An aspartate on a helix, its negative charge set beside a group of leucines, is the most distinctive residue of this site. The target is a VapC family toxin from a type II toxin-antitoxin system of Acidimicrobiia, and the binder is a nanobody. All structures and binding effects described here are inferred by computation, not measured.

Target sequence: MNVLLDTNVLLRLVSDSDTINDSFKRDVEAGLDSGDVAVSAVTFMETTRLHHHRRIDLGCHPATWRRERLRSGLREIPIDGNLAVESVLLMNSGFHRDPADQLIVATAMRTGMDLATFDSAIHDWASRTHLIALRDPTR

Starting nanobody: EVQLVESGGGLVQAGGSLGLSCSASGLTVGSSRNGWYRQAPGKQREFVARITRGGSTEYADTVKGRFTISRDNAKNTVYLQMNSLKPEDTAVYYCSSIKGLQRTYWGQGTLVTVSS

Predicted complex (target, then binder):
């Protein structure tokens, strides 16, 4: 397994949501030891923003929350200037989503990782363009 | 219910050795990321040792070469062997276990006192 989690999938794995298939949960657990499970750094911006605006409760300081996820074996992919440019240029292939989605998808393209997401618009775009591979968290 | 129970703490002379055990119930240590942390009086809890699901180990610089973390999956138990103990190692030692990306589970701790 070599998977990039979007922010929603990460949050559901943290809460052990039953919307995620048990086989997927086991695959993630195995991949955490080998560095095969990652998030974009933008995901921690998103979770911190949600916590700050009281849309979610991380249960601790956001910096501590991030540190604990990395201690679990989760890999963080940094955002650099080239990735920032590439993320906006996804619009040339019809990807007109918010900046966080653009950065996550661009990260999947650069790394060759499968993107784990529930987002139907990302699924539809990936099916048309074949620019990224997806991993379905329900299977 | 997940429970982690530490044992083996006590008083030991500097230069001595002590073995700690952490028995787990409600989770499987072999499918978890397990660790030892310690907290000295008036200080924050600090990392000591960690063992991954695949058996790779990591140590804090202050204990490297003196402490060994290990695991017995059949007994569902995590160990910390502490050798060449120093007074600075005096602390309450906590066992930890993390399954996947979920929360960390902690034991109640066992006191280790190293006399000079």
């Amino acid at each position: 397994m070599n998977v990039l989690l979007d922010t929603n999938v990460l949050l559901r794995l943290v809460s052990d949501s039953d919307t995620i298939n048990d086989s997927f949960k086991r695959d993630v657990e195995a991949g955490l030891d080998s560095g095969d499970v990652a998030v974009s750094a933008v995901t921690f911006m998103e979770t911190t923003r949600l916590h700050h605006h009281r849309r979610i409760d991380l249960g601790c300081h956001p910096a501590t929350w991030r540190r604990e996820r990395l201690r679990s074996g989760l890999r963080e992919i940094p955002i650099d200037g080239n990735l920032a440019v590439e993320s906006v240029l996804l619009m040339n292939s019809g990807f007109h989503r918010d900046p966080a989605d653009q950065l996550i998808v661009a990260t999947a393209m650069r790394t060759g990782m499968d993107l784990a997401t529930f987002d139907s618009a990302i699924h539809d775009w990936a099916s048309r363009t074949h620019l990224i591979a997806l991993r379905d968290p329900t299977r | 219910e997940v429970q982690l129970v530490e044992s083996g703490g006590g008083l030991v002379q500097a230069g001595g050795s002590l073995g700690l055990s952490c028995s787990a119930s409600g989770l499987t240590v072999g499918s978890s990321r397990n660790g030892w942390y310690r907290q000295a009086p008036g200080k924050q809890r600090e990392f000591v040792a960690r063992i991954t699901r695949g058996g790779s180990t990591e140590y804090a610089d202050t204990v490297k070469g003196r402490f060994t973390i290990s695991r017995d999956n059949a007994k569902n138990t995590v160990y910390l062997q502490m050798n060449s103990l120093k007074p600075e190692d005096t602390a309450v030692y906590y066992c930890s276990s993390i399954k996947g990306l979920q929360r960390t589970y902690w034991g109640q701790g066992t006191l280790v006192t190293v006399s000079s």

The aspartate is target D33, and it begins in a salt bridge with binder R33 in CDR1. From CDR3, binder L101 lies against target L10, L13, L32 and L74, while its neighbours K99 and Q102 meet target E29 and D16, respectively. Each variant is made from, and compared with, the best design so far.

## Variant 1: L101→Y

L101→Y in CDR3 is predicted to be damaging. The leucine sits among target leucines and makes a backbone hydrogen bond to target R69, whereas the tyrosine variant cannot be placed reliably. A bulky ring may fit this hydrophobic patch poorly.

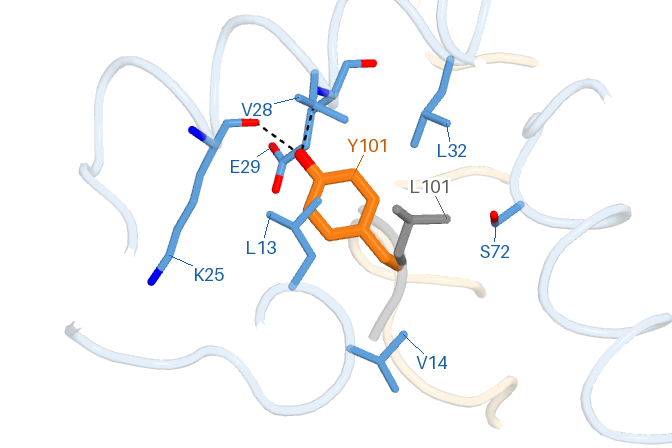
L101→Y near target L13, V14, V28 and L32, with the old side chain gray, the new one orange and target residues blue. Each close-up shows one of several predicted models, with close polar atoms joined by dashes; a bond that most other predictions lack is treated as absent in the text.

## Variant 2: S32→Y and I98→V

With S32→Y in CDR1 and I98→V in CDR3, the modelled interface improves. Binder position 32 has no consistent target contact before or after, position 98 only grazes target S72 either way, and binder R53 loses its backbone hydrogen bond to target D33. The contacts do not explain the gain, and neither substitution can be credited alone. Both are carried forward.

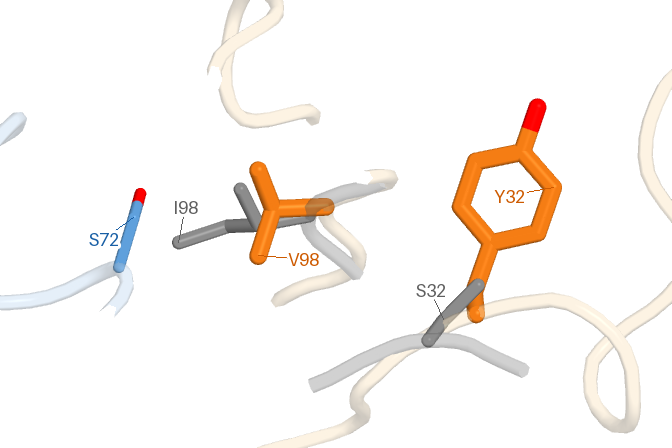
I98→V and S32→Y, shown with target S72.

## Variant 3: L101→V

The modelled interface deteriorates with L101→V. Valine keeps target L13 and L32 and picks up L10, V14 and a backbone hydrogen bond to R69, but loses L74. Binder W106 also gains contact with target R71. The shorter, beta-branched side chain perhaps fills the patch less well, and leucine stays.

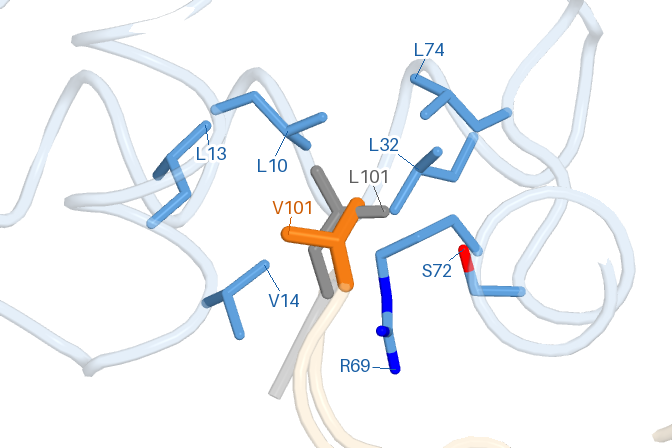
L101→V among target L10, L13, V14, L32 and L74.

## Variant 4: Q102→G and R103→Q

Together, the CDR3 substitutions Q102→G and R103→Q are predicted to be severely damaging. Beforehand, binder Q102 rests against target D16 and binder R103 brushes target V14; afterwards, no dependable binding arrangement emerges. Lost contact or a more flexible loop could be responsible, but the substitutions' effects cannot be separated.

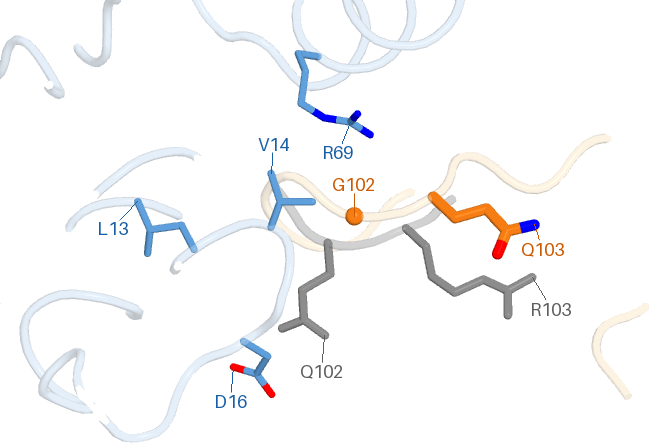
Q102→G and R103→Q beside target L13, V14, D16 and R69.

## Variant 5: T104→I

T104→I in CDR3 is predicted to be advantageous and joins the best design so far. Threonine's hydrogen bond to target E68 gives way to packing against the same residue. Glutamate has a hydrocarbon stem beneath its charge, and covering it may be worth more than a hydrogen bond that competes with water.

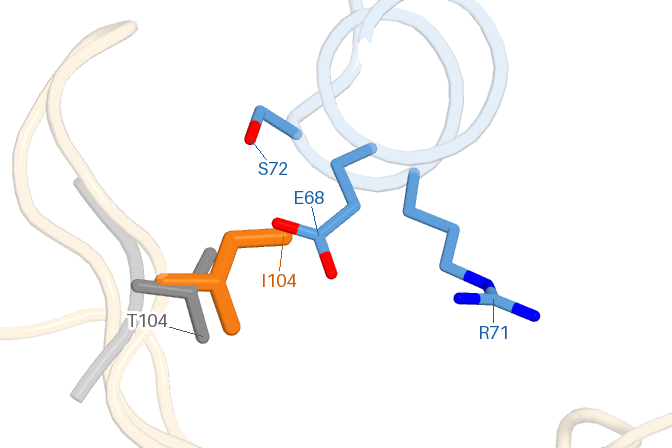
T104→I next to target E68, R71 and S72.

## Variant 6: G30→S

G30→S in CDR1 leaves the modelled interface essentially unchanged. Neither residue engages the target consistently, which fits the neutral result. Glycine is retained.

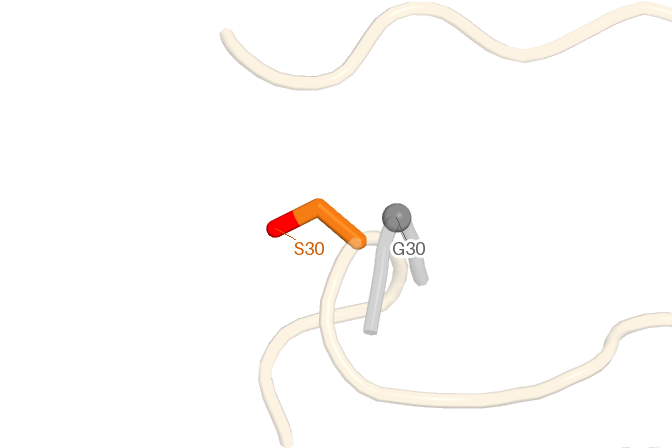
G30→S, with no target residue close enough to draw.

## Variant 7: L101→N

With L101→N, the modelled interface deteriorates sharply. Leucine contacts target L13, L32 and L74, but the asparagine variant has no trustworthy placement. The two residues are similar in size, so the likely problem is a polar amide in hydrophobic surroundings.

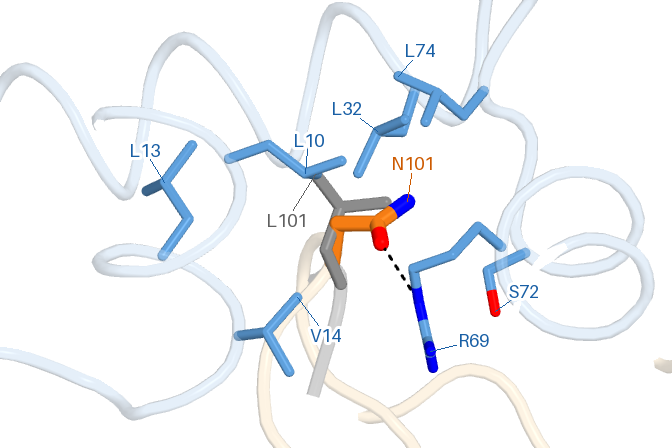
L101→N facing target L13, L32, R69 and L74.

## Variant 8: V98→Y

V98→Y in CDR3 is predicted to be damaging. Tyrosine lies against target S72, which valine only skims. That fuller contact does not account for the decline, though a large ring may be awkward to accommodate near the base of the loop.

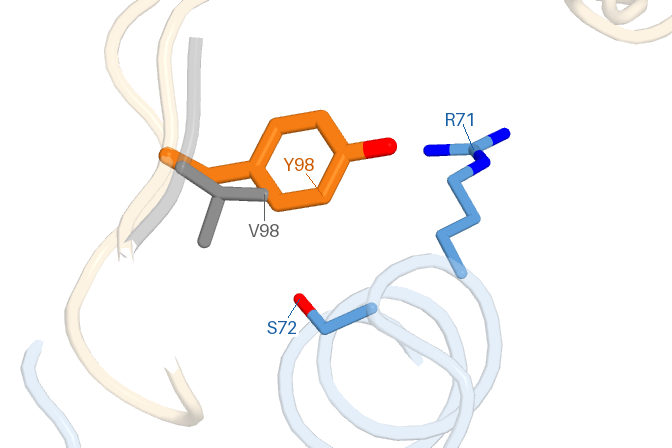
V98→Y alongside target R71 and S72.

## Variant 9: V98→Y and Q102→R

When V98→Y is paired with Q102→R, the modelled interface deteriorates greatly. Binder Q102 had touched target D16 and made a backbone hydrogen bond to target R69; now the whole docking is uncertain. Since V98→Y alone costs less, the arginine probably adds harm, at least in this combination.

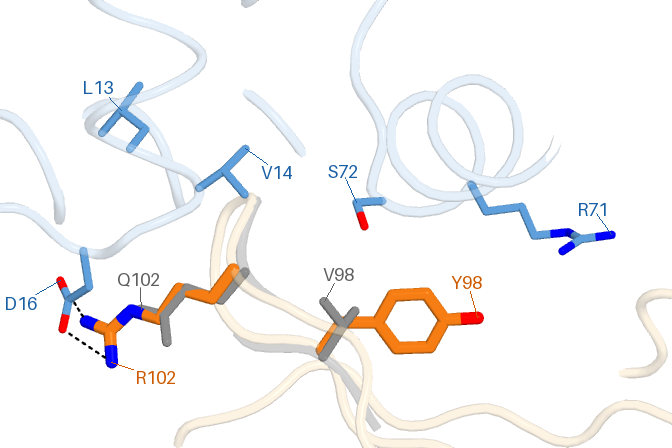
Q102→R and V98→Y with target V14, D16, R71 and S72.

## Variant 10: G100→T

The prediction for G100→T in CDR3 is strongly damaging. Glycine makes a backbone hydrogen bond to target E29, and with threonine the complex cannot be modelled convincingly. The loop may need glycine's small size or backbone freedom to approach the target helix.

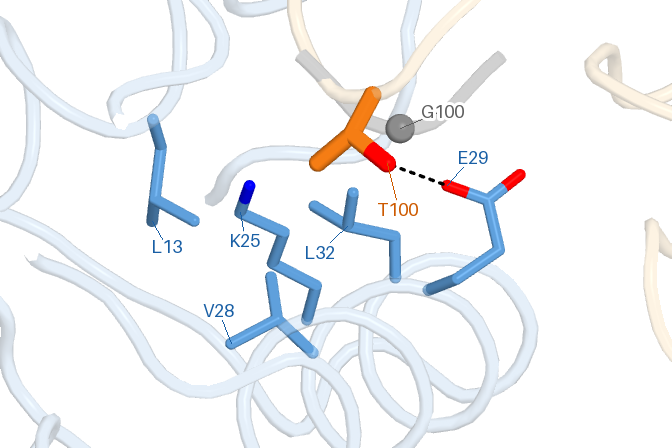
G100→T near target V28, E29 and L32.

## Variant 11: K99→E

The CDR3 charge reversal K99→E makes the modelled interface deteriorate markedly. Lysine has only a glancing contact with target E29, yet the glutamate variant finds no reliable position on the target. Repulsion from target E29 and nearby D33 is plausible, because charges interact without close packing.

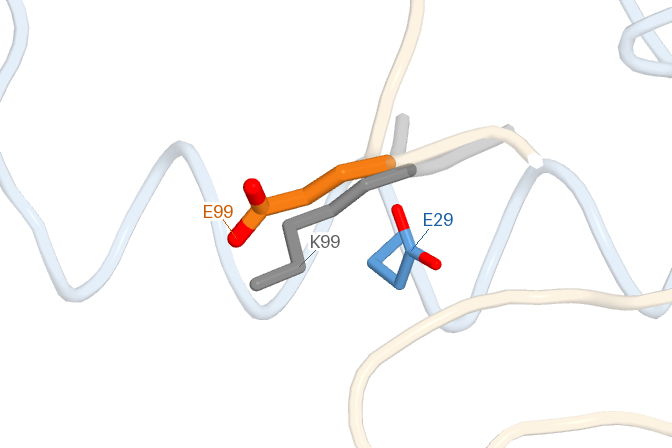
K99→E opposite target E29.

## Variant 12: I104→V

Shortening the side chain through I104→V is predicted to be damaging. Both residues lie against target E68, so the contacts alone do not distinguish them. Isoleucine's extra carbon may let it cover the glutamate more fully.

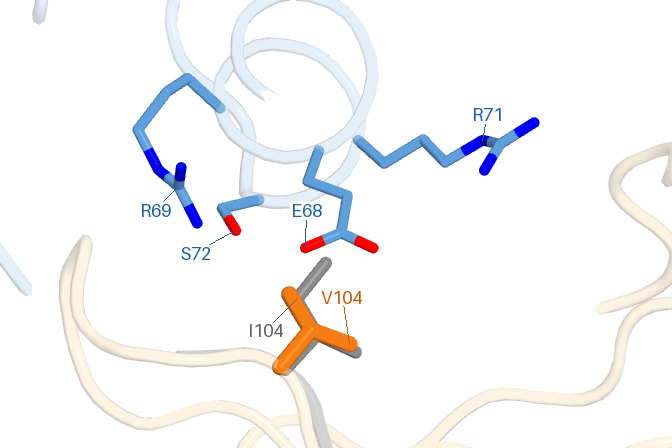
I104→V beside target E68, R69, R71 and S72.

## Variant 13: L101→F

The modelled interface deteriorates steeply with L101→F. Leucine's fit against target L13, L32 and L74 gives way to a complex too uncertain to interpret. As tyrosine also fares poorly, the patch seems to select for shape as well as hydrophobicity, though why phenylalanine suffers more is unclear.

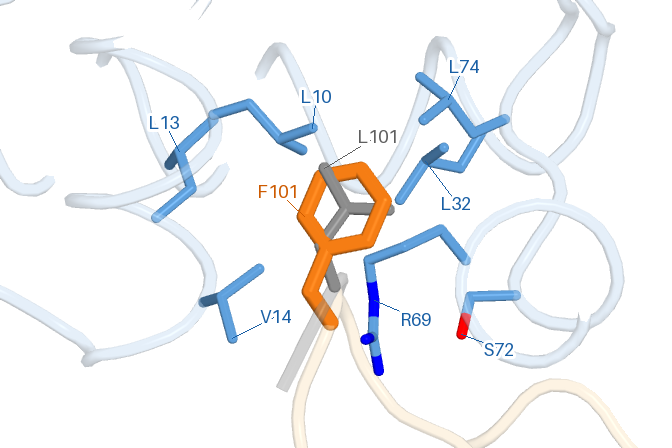
L101→F amid target L10, L13, V14, L32 and L74.

## Variant 14: R33→I

R33→I in CDR1 is predicted to be highly damaging. The arginine forms a salt bridge with target D33, donates a hydrogen bond to the backbone of target S72, and leans on target L32 and S72. Isoleucine's side chain can make neither polar interaction, which may be why no credible binding arrangement is found.

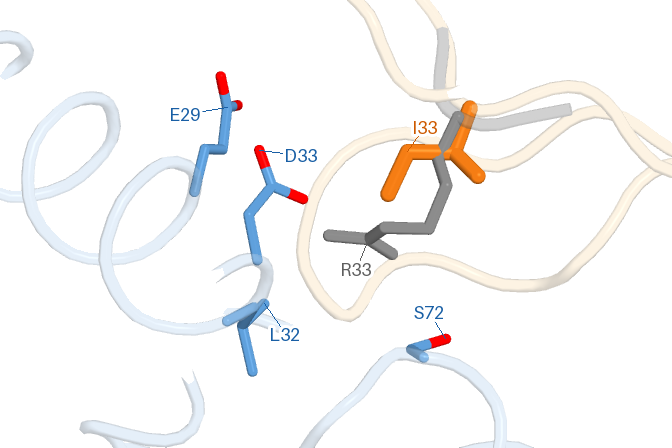
Binder R33→I near target E29, L32, D33 and S72.

## Variant 15: I104→R

With I104→R, the modelled interface deteriorates. Where isoleucine simply rests on target E68, arginine forms a salt bridge with it, contacts target R71 and hydrogen bonds to target S72. The cost of desolvating and ordering a long charged side chain near a target arginine may outweigh these gains. Isoleucine stays.

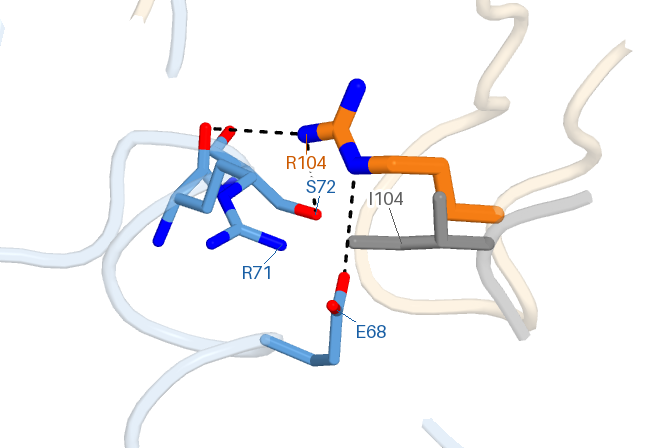
I104→R with target E68, R71 and S72.

## Variant 16: R33→N

R33→N is predicted to be tolerated, with no clear gain, and is not carried forward. Asparagine replaces arginine's salt bridge and other contacts with a hydrogen bond to target D33. Meanwhile, binder K99 settles against target E29 and binder G100 loses its backbone bond to that residue. A neutral polar partner for the aspartate appears to be adequate.

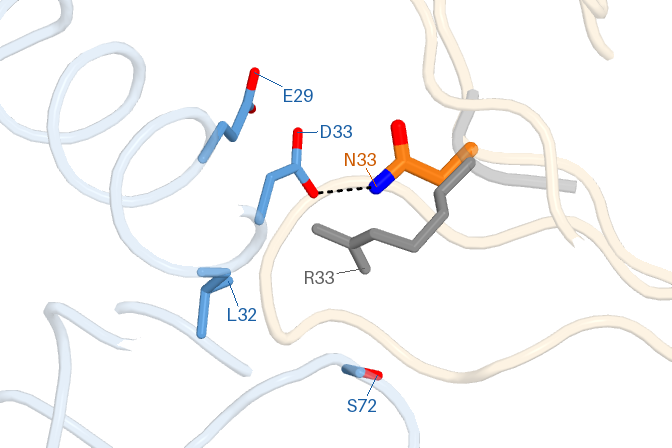
Binder R33→N beside target E29, L32, D33 and S72.

## Variant 17: R33→K

The modelled interface improves greatly with R33→K, and this variant becomes the best design so far. Lysine keeps the salt bridge to target D33 and the hydrogen bond to the target S72 backbone. Arginine's packing against target L32 and S72 disappears, as does the backbone bond from binder G100 to target E29. Lysine's compact charged tip may suit the space better, although the contacts do not explain so large a gain.

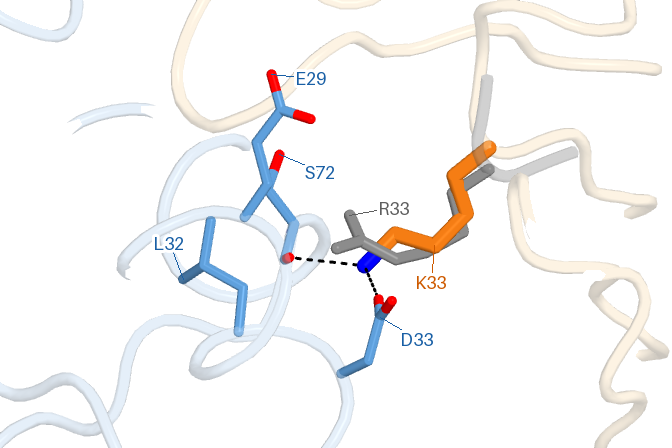
Binder R33→K facing target E29, L32, D33 and S72.

## Variant 18: R50→Y and G100→S

Combining R50→Y in CDR2 with G100→S in CDR3 is predicted to be very damaging. Binder position 50 has no persistent target contact in either form. Glycine lightly touches target E29, L32 and S72, whereas serine presses against E29 alone; binder F47 and K99 gain contacts with target R71 and E29, respectively. The G100→T result casts suspicion on the serine, but this variant does not isolate it.

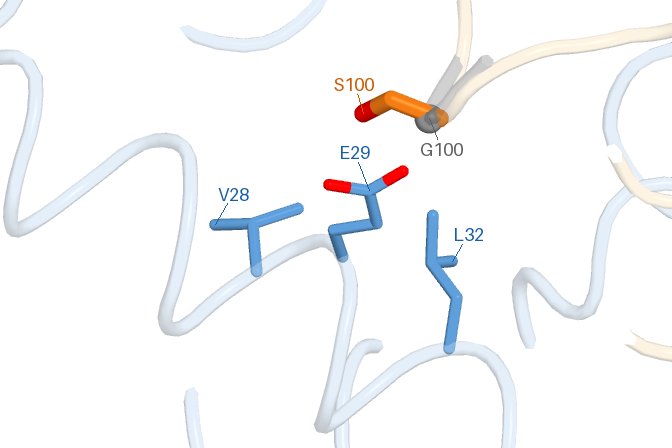
G100→S next to target V28, E29 and L32.

## The resulting design and the target's preferences

The best design overall is variant 17, which carries S32→Y, R33→K, I98→V and T104→I. Its interface is modelled with confidence and is predicted to be far better than the starting one.

Final nanobody: EVQLVESGGGLVQAGGSLGLSCSASGLTVGSYKNGWYRQAPGKQREFVARITRGGSTEYADTVKGRFTISRDNAKNTVYLQMNSLKPEDTAVYYCSSVKGLQRIYWGQGTLVTVSS

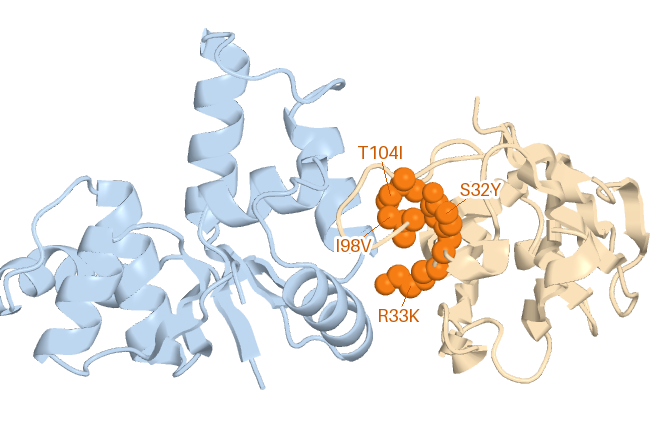
The final complex, with the target pale blue, the binder pale orange and the side chains that differ from the start as orange spheres.

The predictions favor a binder built around positions 101, 33 and 104. At binder position 101, leucine suits the patch of target L13, L32 and L74 better than the smaller, polar or aromatic alternatives tried. Binder position 33 needs a polar partner for target D33: lysine does best, arginine and asparagine are about equal, and isoleucine does badly. At binder position 104, isoleucine against target E68 is preferred to threonine, valine or arginine.

Around these, binder Q102 meets target D16, and binder L101 and Q102 make backbone hydrogen bonds to target R69. In CDR2, T52 touches target D33 and R53 forms a salt bridge with target E29. Framework Y37 and W106 lie against target R71, with W106 also hydrogen bonding to target E68. These CDR2 and framework residues are never varied, so their importance is untested.

The predictions also favor keeping the binder's glycine at 100, lysine at 99 and glutamine at 102, although the last is changed only alongside other substitutions. They argue against a large ring at 98, a negative charge at 99, added bulk at 100, and choosing any side chain merely because it makes more contacts.